Student: The target is an RNA-binding S4 domain-containing protein from Bacillota, and the sequence may be only one domain of it: MEKITISTPYIKLDQLLKWSGIVTDGSDAKILIQEGFVLVDDVQELRRGRKCYPDMVVTVKTPQDLKQLIVAKE
The starting binder is an antibody Fv, heavy and light variable domains, each numbered sequentially: VH: QVQLKQSGPGLVQPSQSLSITCTVSGFSLTTKNVHWVRQSPGKGLEWLGVILSDGETRYNTPFTSRLSINKDNSKSQVFFKMNSLQSNDTAIYYCARFNLSSDNYMTYWGQGTLVTVSA VL: DILLTQSPVILSVSPGERVSFSCRASQSVNGFLHWYQQRTNGSPRLLIKYASQSASGIPSRFSGSGSGTDFTLSINSVESEDIADYYCQQIFGTVITFGAGTKLELK

Predicted structure:
């Protein structure tokens, strides 16, 4: 599980996917989220603007494997 | 340590409402979801709904018209209300936290509330 | 909603036998499928997450496989402590669903 540190109170889900390097641009993040391949904690999340706070876990199904990120404070 | 403790009455008359309070400890409702599941001999495990950390709710389709889940983050309490109960709603009702991360593979369940709807 | 159909309803086996539990989804769940064990009077216990990953502390005789719509839980050598109900769960859809369960019993 990869740890993603943020200095802000939260990060939006699409920004988190870009910041972590899972996708390279916002249109790819939008597609991945809206096609249902992203969970926030244990529930499918379709909203690209979902606010992700420290301690939240994001799970992403990629073609190659399943990746998990945890948001943390600096 | 993570705990979910349930309270609420277990005997309900037909057509009345069920209210259960789930008080959580060891985690924050501002970052974790709480699910509601019931179990009966006839239907097994049945997911009822969830309140997300941001307050959004999702309900299983048959319950959308009569189920309401709310929470108070500061009191660490989740409130389950289901209206218009009938005899086939007799079941054990659970609040639960599903933790499916690679670092902690635990599911956490309340102790259950046996709800009996008299015929 | 995504329907999960488990088969068979009951498995009767002797200790030491290999058994398989089937779970079929009405549409692809992209491997977002979990398996639970529930012993009499117990809470559900997570066995397999994301189709094939073992949960913490689960004996190696349990394994999961499958993708898309067809999923299998296997016990390669059944022990008496494995007598329980087994449920599959999908979390791909916004509505989470369980299968109706398969009962494992001796003989």
């Amino acid at each position: 599980m990869e740890k993603i540190t943020i200095s802000t109170p939260y990060i939006k889900l699409d920004q988190l996917l870009k910041w972590s390097g899972i996708v390279t641009d916002g249109s790819d993040a939008k597609i991945l989220i809206q096609e249902g391949f992203v969970l926030v904690d244990d529930v499918q999340e379709l909203r690209r603007g979902r606010k992700c706070y420290p301690d939240m876990v994001v799970t992403v199904k990629t073609p190659q494997d399943l990746k998990q990120l945890i948001v943390a404070k600096e | 340590q993570v705990q979910l403790k349930q309270s609420g009455p277990g005997l309900v008359q037909p057509s009345q409402s069920l209210s259960i309070t789930c008080t959580v400890s060891g985690f924050s409702l501002t970052t974790k979801n709480v699910h509601w599941v019931r179990q009966s001999p006839g239907k097994g495990l049945e997911w009822l709904g969830v309140i997300l950390s941001d307050g959004e709710t999702r309900y299983n389709t048959p319950f959308t018209s009569r189920l309401s889940i709310n929470k108070d983050n500061s009191k660490s309490q989740v409130f389950f209300k289901m209206n218009s109960l009938q005899s086939n709603d007799t079941a054990i009702y659970y609040c639960a936290r599903f933790n499916l991360s690679s670092d902690n593979y635990m599911t956490y369940w309340g102790q259950g509330t046996l709800v009996t709807v008299s015929a | 909603d995504i329907l999960l159909t488990q088969s068979p309803v009951i498995l009767s086996v002797s200790p030491g036998e290999r058994v398989s539990f089937s779970c079929r989804a009405s549409q692809s769940v992209n491997g977002f499928l979990h398996w639970y064990q529930q012993r009499t009077n117990g809470s559900p216990r997570l066995l397999i997450k994301y189709a094939s990953q073992s949960a913490s502390g689960i004996p190696s005789r349990f394994s999961g496989s499958g993708s898309g719509t067809d999923f299998t839980l296997s016990i390669n050598s059944v022990e008496s402590e494995d007598i329980a109900d087994y449920y599959c769960q999908q979390i791909f859809g916004t509505v989470i669903t369980f299968g109706a369960g398969t009962k494992l019993e001796l003989k």
All of this, structures and outcomes alike, is computational prediction; no assay stands behind it.

Student: Start with light T94→Y, in CDR-L3. In the template, T94 makes a backbone H-bond to the target's Q44. What's the predicted effect on binding?

Tutor: Neutral, so the template stays. Y94 loses that H-bond and only grazes Q44, and light N30 and F32 no longer pack on target F37. Heavy K32 gains a salt bridge with target D55, which perhaps offsets the losses.

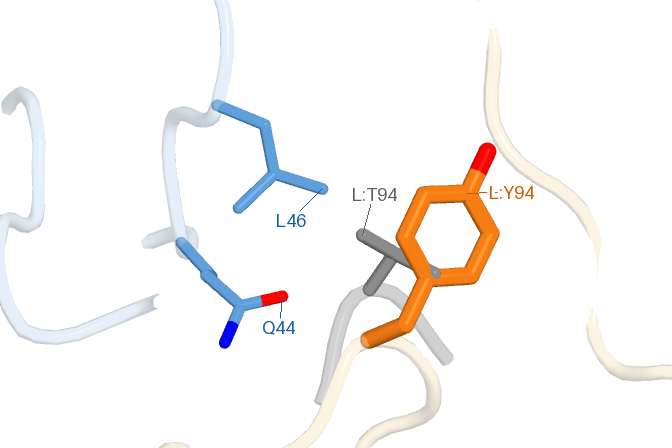
Light T94→Y beside target Q44 and L46; the old side chain is gray, the new one orange and the target blue. Dashes in these pictures mark polar contacts in a single prediction; the text follows the consensus of the predictions, so the two can differ.

Student: Next, heavy T31→V + light F32→E + light I91→V + light T94→A. Heavy T31, in CDR-H1, packs on target M56. Light F32, in CDR-L1, packs on F37, L39 and K61, while I91 in CDR-L3 packs on L39. What's the predicted verdict?

Tutor: Unfavourable, with much weaker binding expected. The template is unchanged. The model finds no reliable placement for this variant, so there are no new contacts to read. One plausible factor is that glutamate replaces an aromatic ring facing target F37 and L39, but four mutations came together.

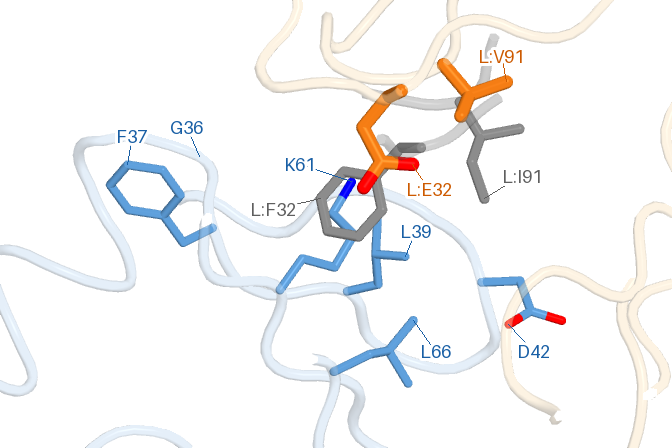
Light F32→E and I91→V near target G36, F37, L39, D42, K61 and L66.

Student: Heavy K32→R + light F32→P + light F92→Y. Heavy K32, in CDR-H1, forms a salt bridge with target D41 and an H-bond to the backbone of D55. Light F92, in CDR-L3, packs on G36 and makes a backbone H-bond to Q44. Tell me if this compromises predicted binding.

Tutor: Yes, severely, and the template stays. Again the predicted pose can't be trusted, so the contacts don't explain the result. Proline also removes the ring at light position 32, which may contribute, but no single mutation can be blamed.

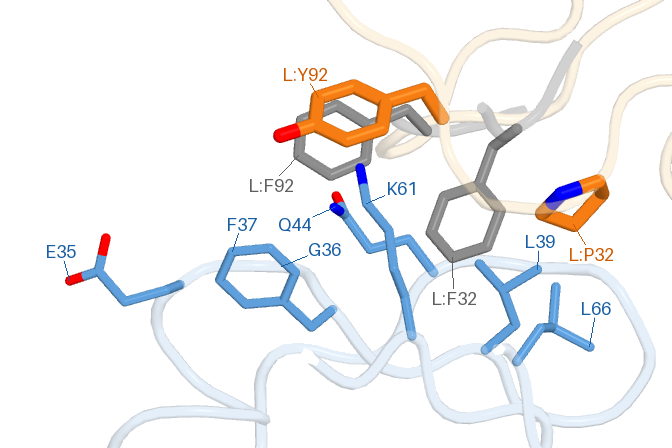
Light F92→Y and F32→P near target E35, G36, F37, L39, Q44, K61 and L66.

Student: Heavy F98→Y + light N30→Y + light Y50→S. Heavy F98, in CDR-H3, packs on target D42; light N30, in CDR-L1, packs on F37; light Y50, in CDR-L2, packs on T59 and L66. Is this variant predicted to be a poorer binder than the template?

Tutor: Yes, a poorer binder, so the template stands. Heavy Y98 still packs on D42, and light Y30 covers K61 as well as F37. Light S50, though, loses T59 and has only slight contact with L66, while light F32 loses F37. Serine is probably too small to replace tyrosine's packing, though the mutations weren't separated.

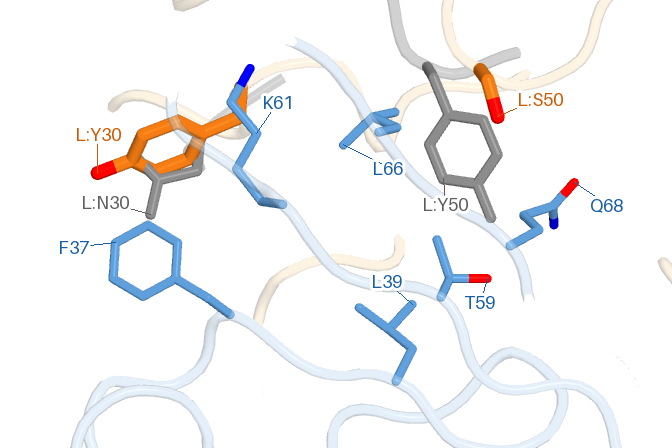
Light N30→Y and Y50→S near target F37, L39, T59, K61, L66 and Q68.

Student: Back to light position 94, with T94→Q alone. The threonine offers its backbone H-bond to target Q44. What's the predicted effect?

Tutor: Positive, and Q94 joins the template. It keeps the backbone H-bond, adds side-chain H-bonds to both the backbone and side chain of Q44, and packs on target L46. A longer, polar side chain likely suits this spot because it can do both jobs.

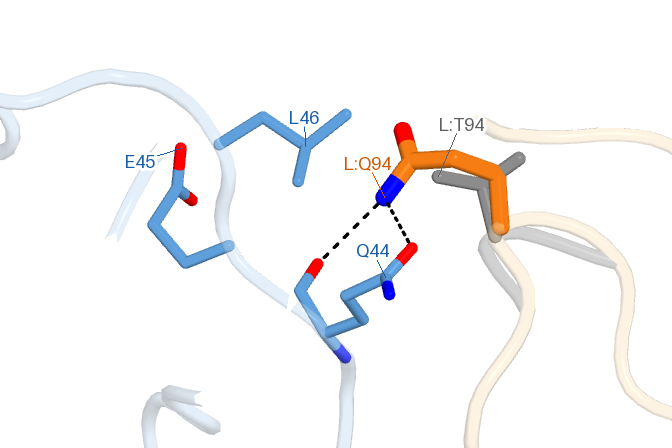
Light T94→Q beside target Q44, E45 and L46.

Student: Heavy T31→W + heavy K32→R + light N30→H + light G93→A. As before, heavy T31 packs on target M56, heavy K32 pairs with D41 and H-bonds to D55, and light N30 packs on F37. Light G93, in CDR-L3, has marginal contact with Q44. What's the predicted verdict?

Tutor: Unfavourable, with weaker binding expected; the template holds. Heavy W31 loses M56 and merely skims D41, and R32 has only slight contact with D41 and D55. Light H30 packs on F37 and K61, Y50 gains an H-bond to T59, and A93 changes little. Light Q94 loses its H-bond to the Q44 side chain. The weakened heavy-chain contacts may outweigh the light-chain gains.

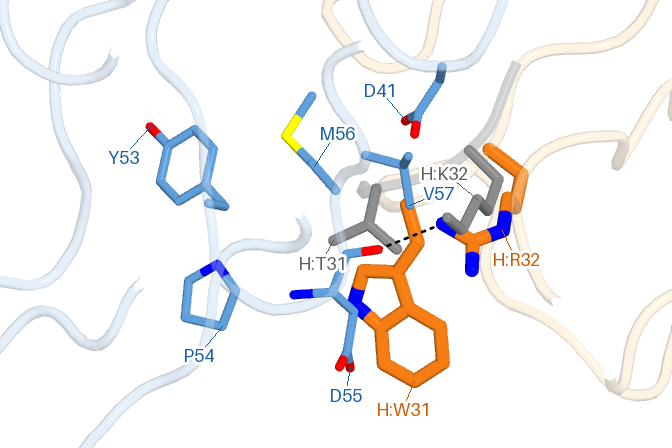
Heavy K32→R and T31→W near target D41, Y53, P54, D55, M56 and V57.

Student: Heavy S101→T, in CDR-H3, where the serine packs on target M1. Tell me if it compromises predicted binding.

Tutor: No, predicted binding is intact, and the template stays as it was. T101 has less contact with M1 than the serine had. That suggests this contact matters little by itself.

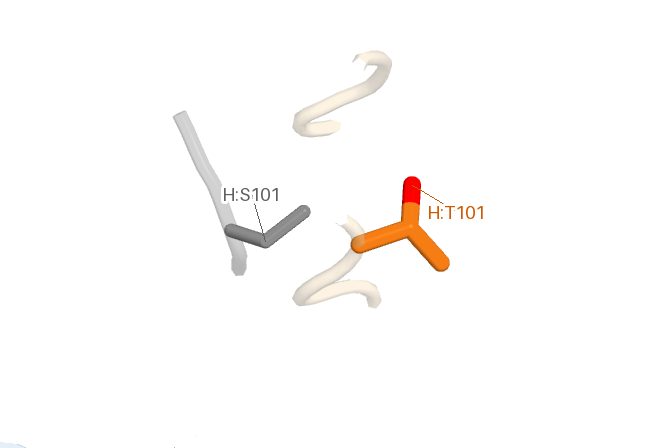
Heavy S101→T, with the old binder laid onto the new pose; no target residue is close enough to be drawn.

Student: Heavy D54→L, in CDR-H2. D54 forms salt bridges with target R47 and R50 and packs on R50. Is the variant predicted to be a poorer binder than the template?

Tutor: Yes, a poorer one, so D54 stays. L54 packs on target Y53 and M56 instead, and heavy S53 loses its H-bond to R50. Heavy E56 picks up a salt bridge with R47, but apparently not enough to compensate. Leucine has no charge to offer two arginines, the likeliest reason for the loss.

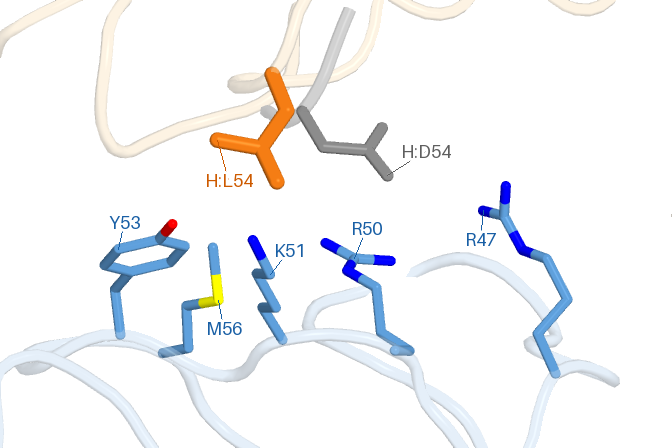
Heavy D54→L near target R47, R50, K51, Y53 and M56.

Student: Heavy S101→R + light N30→S + light Y50→N + light F92→L. The old residues pack on M1, on F37, on T59 and L66, and on G36, in that order; F92 also makes its backbone H-bond to Q44. What's the predicted effect?

Tutor: Negative, and strongly so; the template is kept. Heavy R101 looks busy, packing on M1 and I70 and forming a salt bridge with D55. Heavy K32 also pairs with D55, and L100 packs on D41. On the light chain, S30 shifts to K61, N50 hardly meets L66, L92 has only slight contacts, and Q94 loses L46. Lost aromatic packing is a reasonable suspect, but the mutations can't be separated.

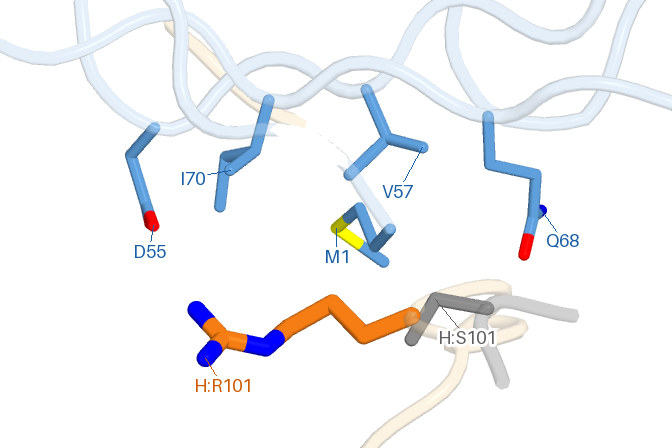
Heavy S101→R near target M1, D55, V57, Q68 and I70.

Student: Heavy T31→N + heavy D54→W + light I91→H. These replace the packing on M56, the salt bridges to R47 and R50, and the packing on L39. What's the predicted verdict?

Tutor: Unfavourable, with binding expected to be much weaker. The template doesn't move. Heavy W54 packs on R50 and M56 but cannot form salt bridges, N31 only brushes D41 and D55, and light H91 barely meets L39 and D42. Heavy K32 loses both its polar contacts and S53 its H-bond to R50, though S102 gains one to the M1 backbone. Losing D54's negative charge probably hurts, as with leucine, but it isn't the only change.

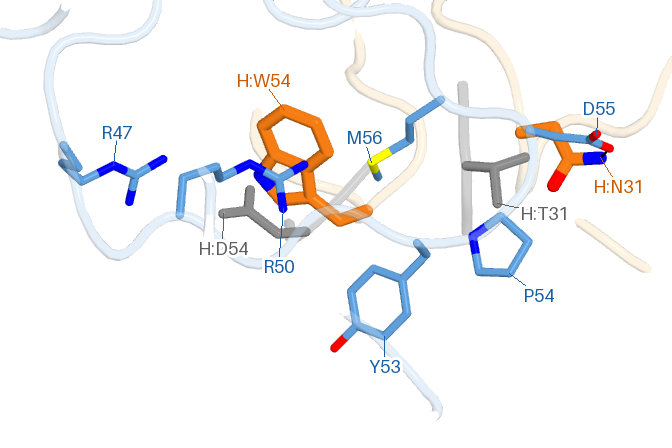
Heavy D54→W and T31→N near target R47, R50, Y53, P54, D55 and M56.

Student: Heavy S102→V + light N30→S + light Y50→N + light G93→T. Heavy S102, in CDR-H3, H-bonds to target Q68 through both backbone and side chain. Light N30 packs on F37, Y50 on T59 and L66, and G93 grazes Q44. Tell me if predicted binding is compromised.

Tutor: Yes, it is, and the template remains. Heavy V102 packs on M1 but drops both H-bonds to Q68. Light S30 packs on K61 rather than F37, N50 keeps L66 but not T59, and T93 adds little. Elsewhere, heavy R58 loses its H-bond to the Q44 backbone and light F92 its packing on G36, despite a new K32–D55 salt bridge. Valine's side chain cannot H-bond, which may be part of the cost.

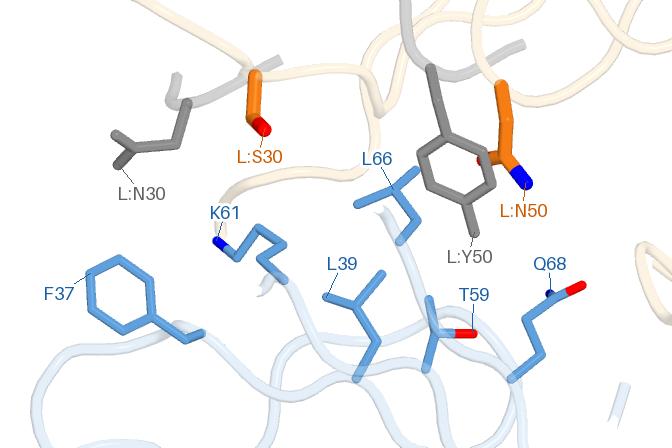
Light Y50→N and N30→S near target F37, L39, T59, K61, L66 and Q68.

Student: Heavy S101→T + heavy D103→E + light N30→D + light G31→I. Heavy S101 and D103 pack on target M1, light N30 packs on F37, and light G31, in CDR-L1, has no steady contact. Is this predicted to be a poorer binder than the template?

Tutor: No, a better binder, and all four mutations enter the template. Light D30 packs on F37 and K61 and forms a salt bridge with K61, while I31 packs on K61 and L66. Heavy T101 reaches M1 and V57; E103 makes no steady contact. Opposite charges at D30 and K61 offer a sensible explanation, but the gain belongs to the group.

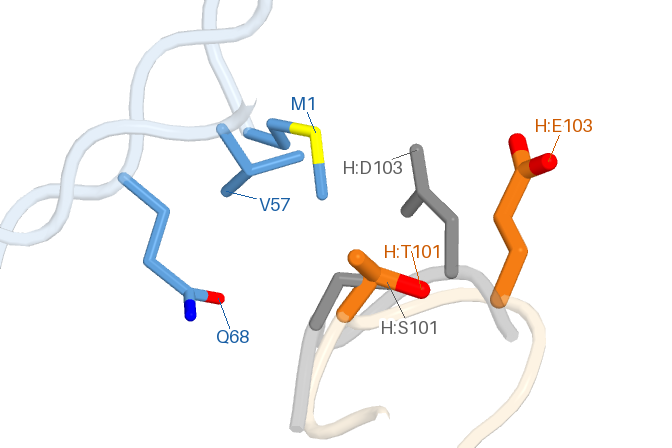
Heavy S101→T and D103→E near target M1, V57 and Q68.

Student: Heavy N33→S + heavy N99→D + heavy Y105→G. N33, in CDR-H1, now H-bonds to the backbone of target D41. In CDR-H3, N99 grazes D42 and Y105 touches nothing steadily. What's the predicted effect?

Tutor: Positive, and these three are carried forward. S33 H-bonds to D41 through both backbone and side chain. Heavy R97 gains a salt bridge with D41, where K32 now packs instead of pairing, and T31 adds D55. G105 remains without contact, and D99 sits near the like-charged D42, so it hardly looks helpful. The denser contacts around D41 may explain the gain, without showing which mutation matters.

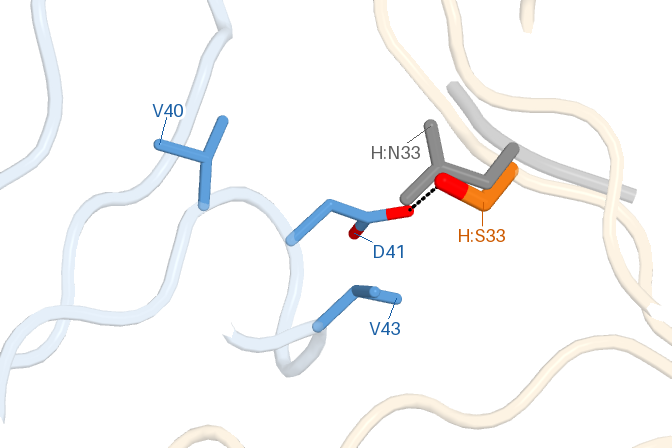
Heavy N33→S near target V40, D41 and V43.

Student: Heavy K32→H + light F32→M + light Q94→D. Heavy K32 packs on D41 and H-bonds to the D55 backbone; light F32 packs on F37, L39 and K61; light Q94 holds Q44 and L46. What's the predicted verdict?

Tutor: Unfavourable, with far weaker binding expected; the template is retained. No dependable pose emerges, so the cause can't be read from contacts. Methionine is greasy but not aromatic, which hints that light position 32 needs more than hydrophobicity.

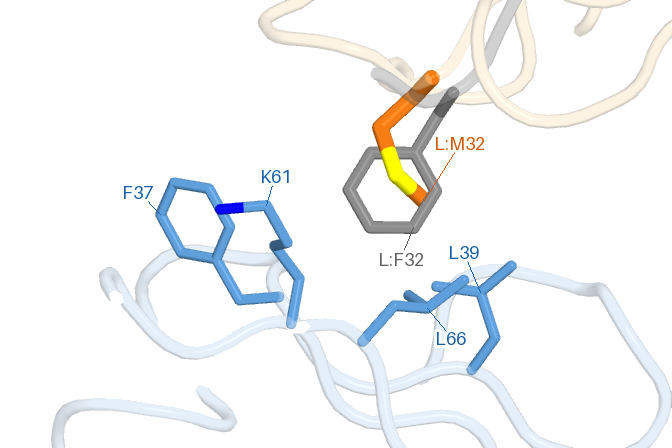
Light F32→M laid onto the earlier design's pose, near target F37, L39, K61 and L66.

Student: Heavy S53→A + heavy F98→D + light Y50→N. Heavy S53, in CDR-H2, H-bonds to target R50, and F98 lies lightly against D41 and D42. Light Y50 now H-bonds to D42 besides packing on T59 and L66. Tell me if this compromises predicted binding.

Tutor: Yes, badly, and the template stays put. The modelled complex is too uncertain to interpret. Heavy D98 would bring negative charge towards two target aspartates, a likely problem, though the other two mutations also remove useful groups.

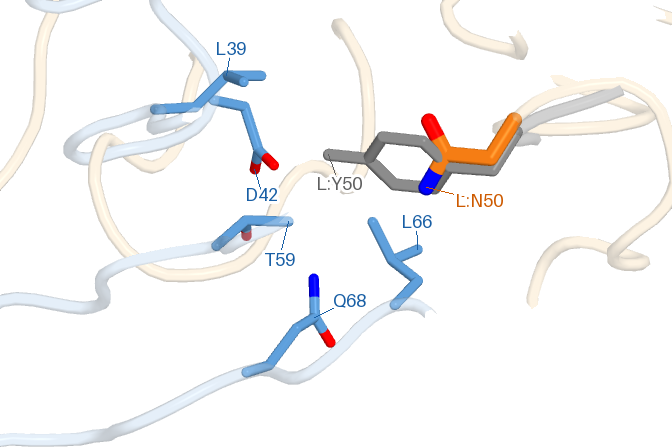
Light Y50→N laid onto the earlier design's pose, near target L39, D42, T59, L66 and Q68.

Student: Heavy R58→Y + heavy E103→D + light F32→I + light Q94→P. Heavy R58, in CDR-H2, H-bonds to the Q44 backbone and pairs with E45, though it sits near like-charged R47. Heavy E103 now packs on M1; light F32 and Q94 keep their roles. Is this predicted to be a poorer binder than the template?

Tutor: Yes, far poorer, so nothing carries over. The model can't place it convincingly. Proline lacks glutamine's H-bonding side chain and isoleucine lacks a ring; either could matter, but the contacts can't say.

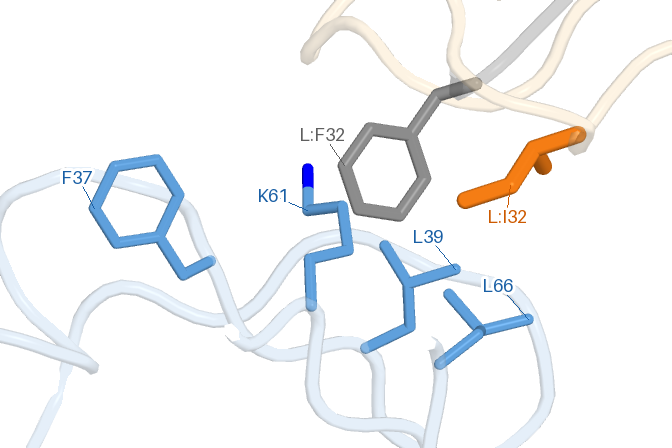
Light F32→I near target F37, L39, K61 and L66.

Student: Light I31→T by itself. I31 packs on target K61 and L66. What's the predicted effect?

Tutor: Neutral; the template keeps I31. T31 loses L66 and just grazes K61, so the isoleucine's packing is apparently dispensable.

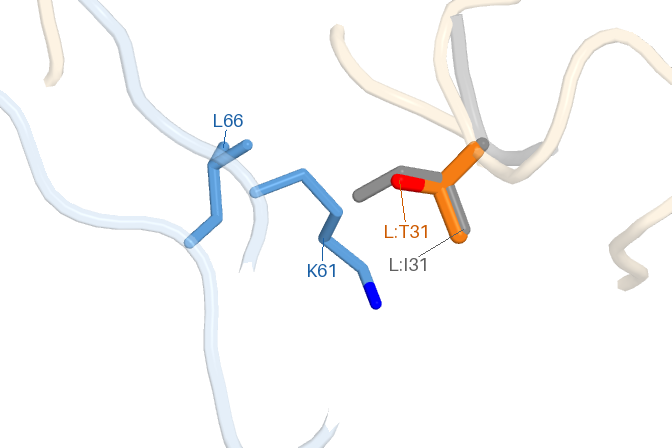
Light I31→T near target K61 and L66.

Student: Heavy T101→R + heavy E103→K + light I31→S + light F92→Y. Heavy T101 packs on M1 and V57, E103 on M1, light I31 on K61 and L66, and light F92 on G36 and F37 with its backbone H-bond to Q44. What's the predicted verdict?

Tutor: Unfavourable, with weaker binding expected, so the template stands. Heavy R101 keeps only M1 and K103 finds no steady contact. Light S31 grazes K61. Y92 H-bonds to the E35 backbone and keeps its bond to Q44, but loses its packing. Heavy T31 also loses D55, and light D30 loses F37. The reduced packing fits the result, though no one mutation is isolated.

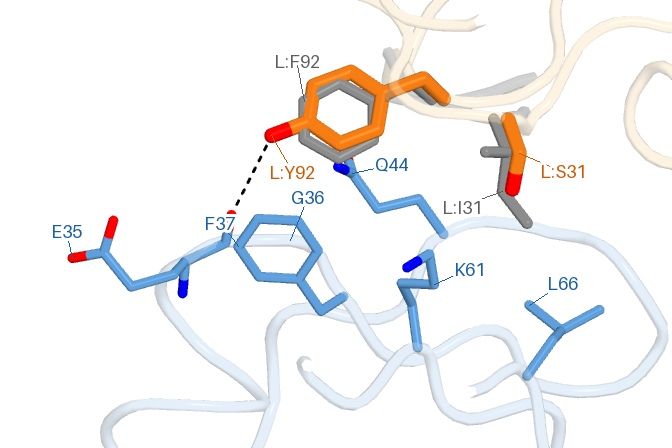
Light F92→Y and I31→S near target E35, G36, F37, Q44, K61 and L66.

Student: Which variant finishes best?

Tutor: The one carrying heavy N33→S + N99→D + Y105→G on top of the earlier gains. It is predicted to bind far better than the starting design: VH: QVQLKQSGPGLVQPSQSLSITCTVSGFSLTTKSVHWVRQSPGKGLEWLGVILSDGETRYNTPFTSRLSINKDNSKSQVFFKMNSLQSNDTAIYYCARFDLTSENGMTYWGQGTLVTVSA VL: DILLTQSPVILSVSPGERVSFSCRASQSVDIFLHWYQQRTNGSPRLLIKYASQSASGIPSRFSGSGSGTDFTLSINSVESEDIADYYCQQIFGQVITFGAGTKLELK

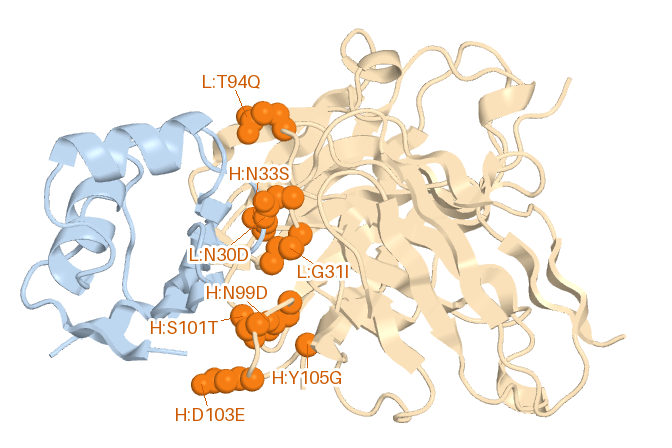
The whole final complex, target pale blue and binder pale orange, with side chains that differ from the start as orange spheres.

Student: So what does this target want from a binder?

Tutor: The predictions favor an aromatic pair on the light chain: F32 against target F37, L39 and K61, and Y50 against T59 and L66. Every variant replacing either one is predicted to be worse, though always alongside other mutations. Light F92 and I91 are best kept on similar, equally confounded evidence. Light position 94 wants a long, polar side chain, and glutamine is the clearest single gain, holding Q44 and L46.

On the heavy chain, position 54 needs negative charge for R47 and R50; leucine alone weakens predicted binding. Near target D41, D42 and D55, keep K32 and R97, favor a small H-bonding residue such as S33, and avoid added negative charge at position 98. Light D30 suits K61, but its gain came within a group. Heavy position 101 tolerates serine or threonine, and light position 31 isoleucine or threonine, so neither seems to carry the interface.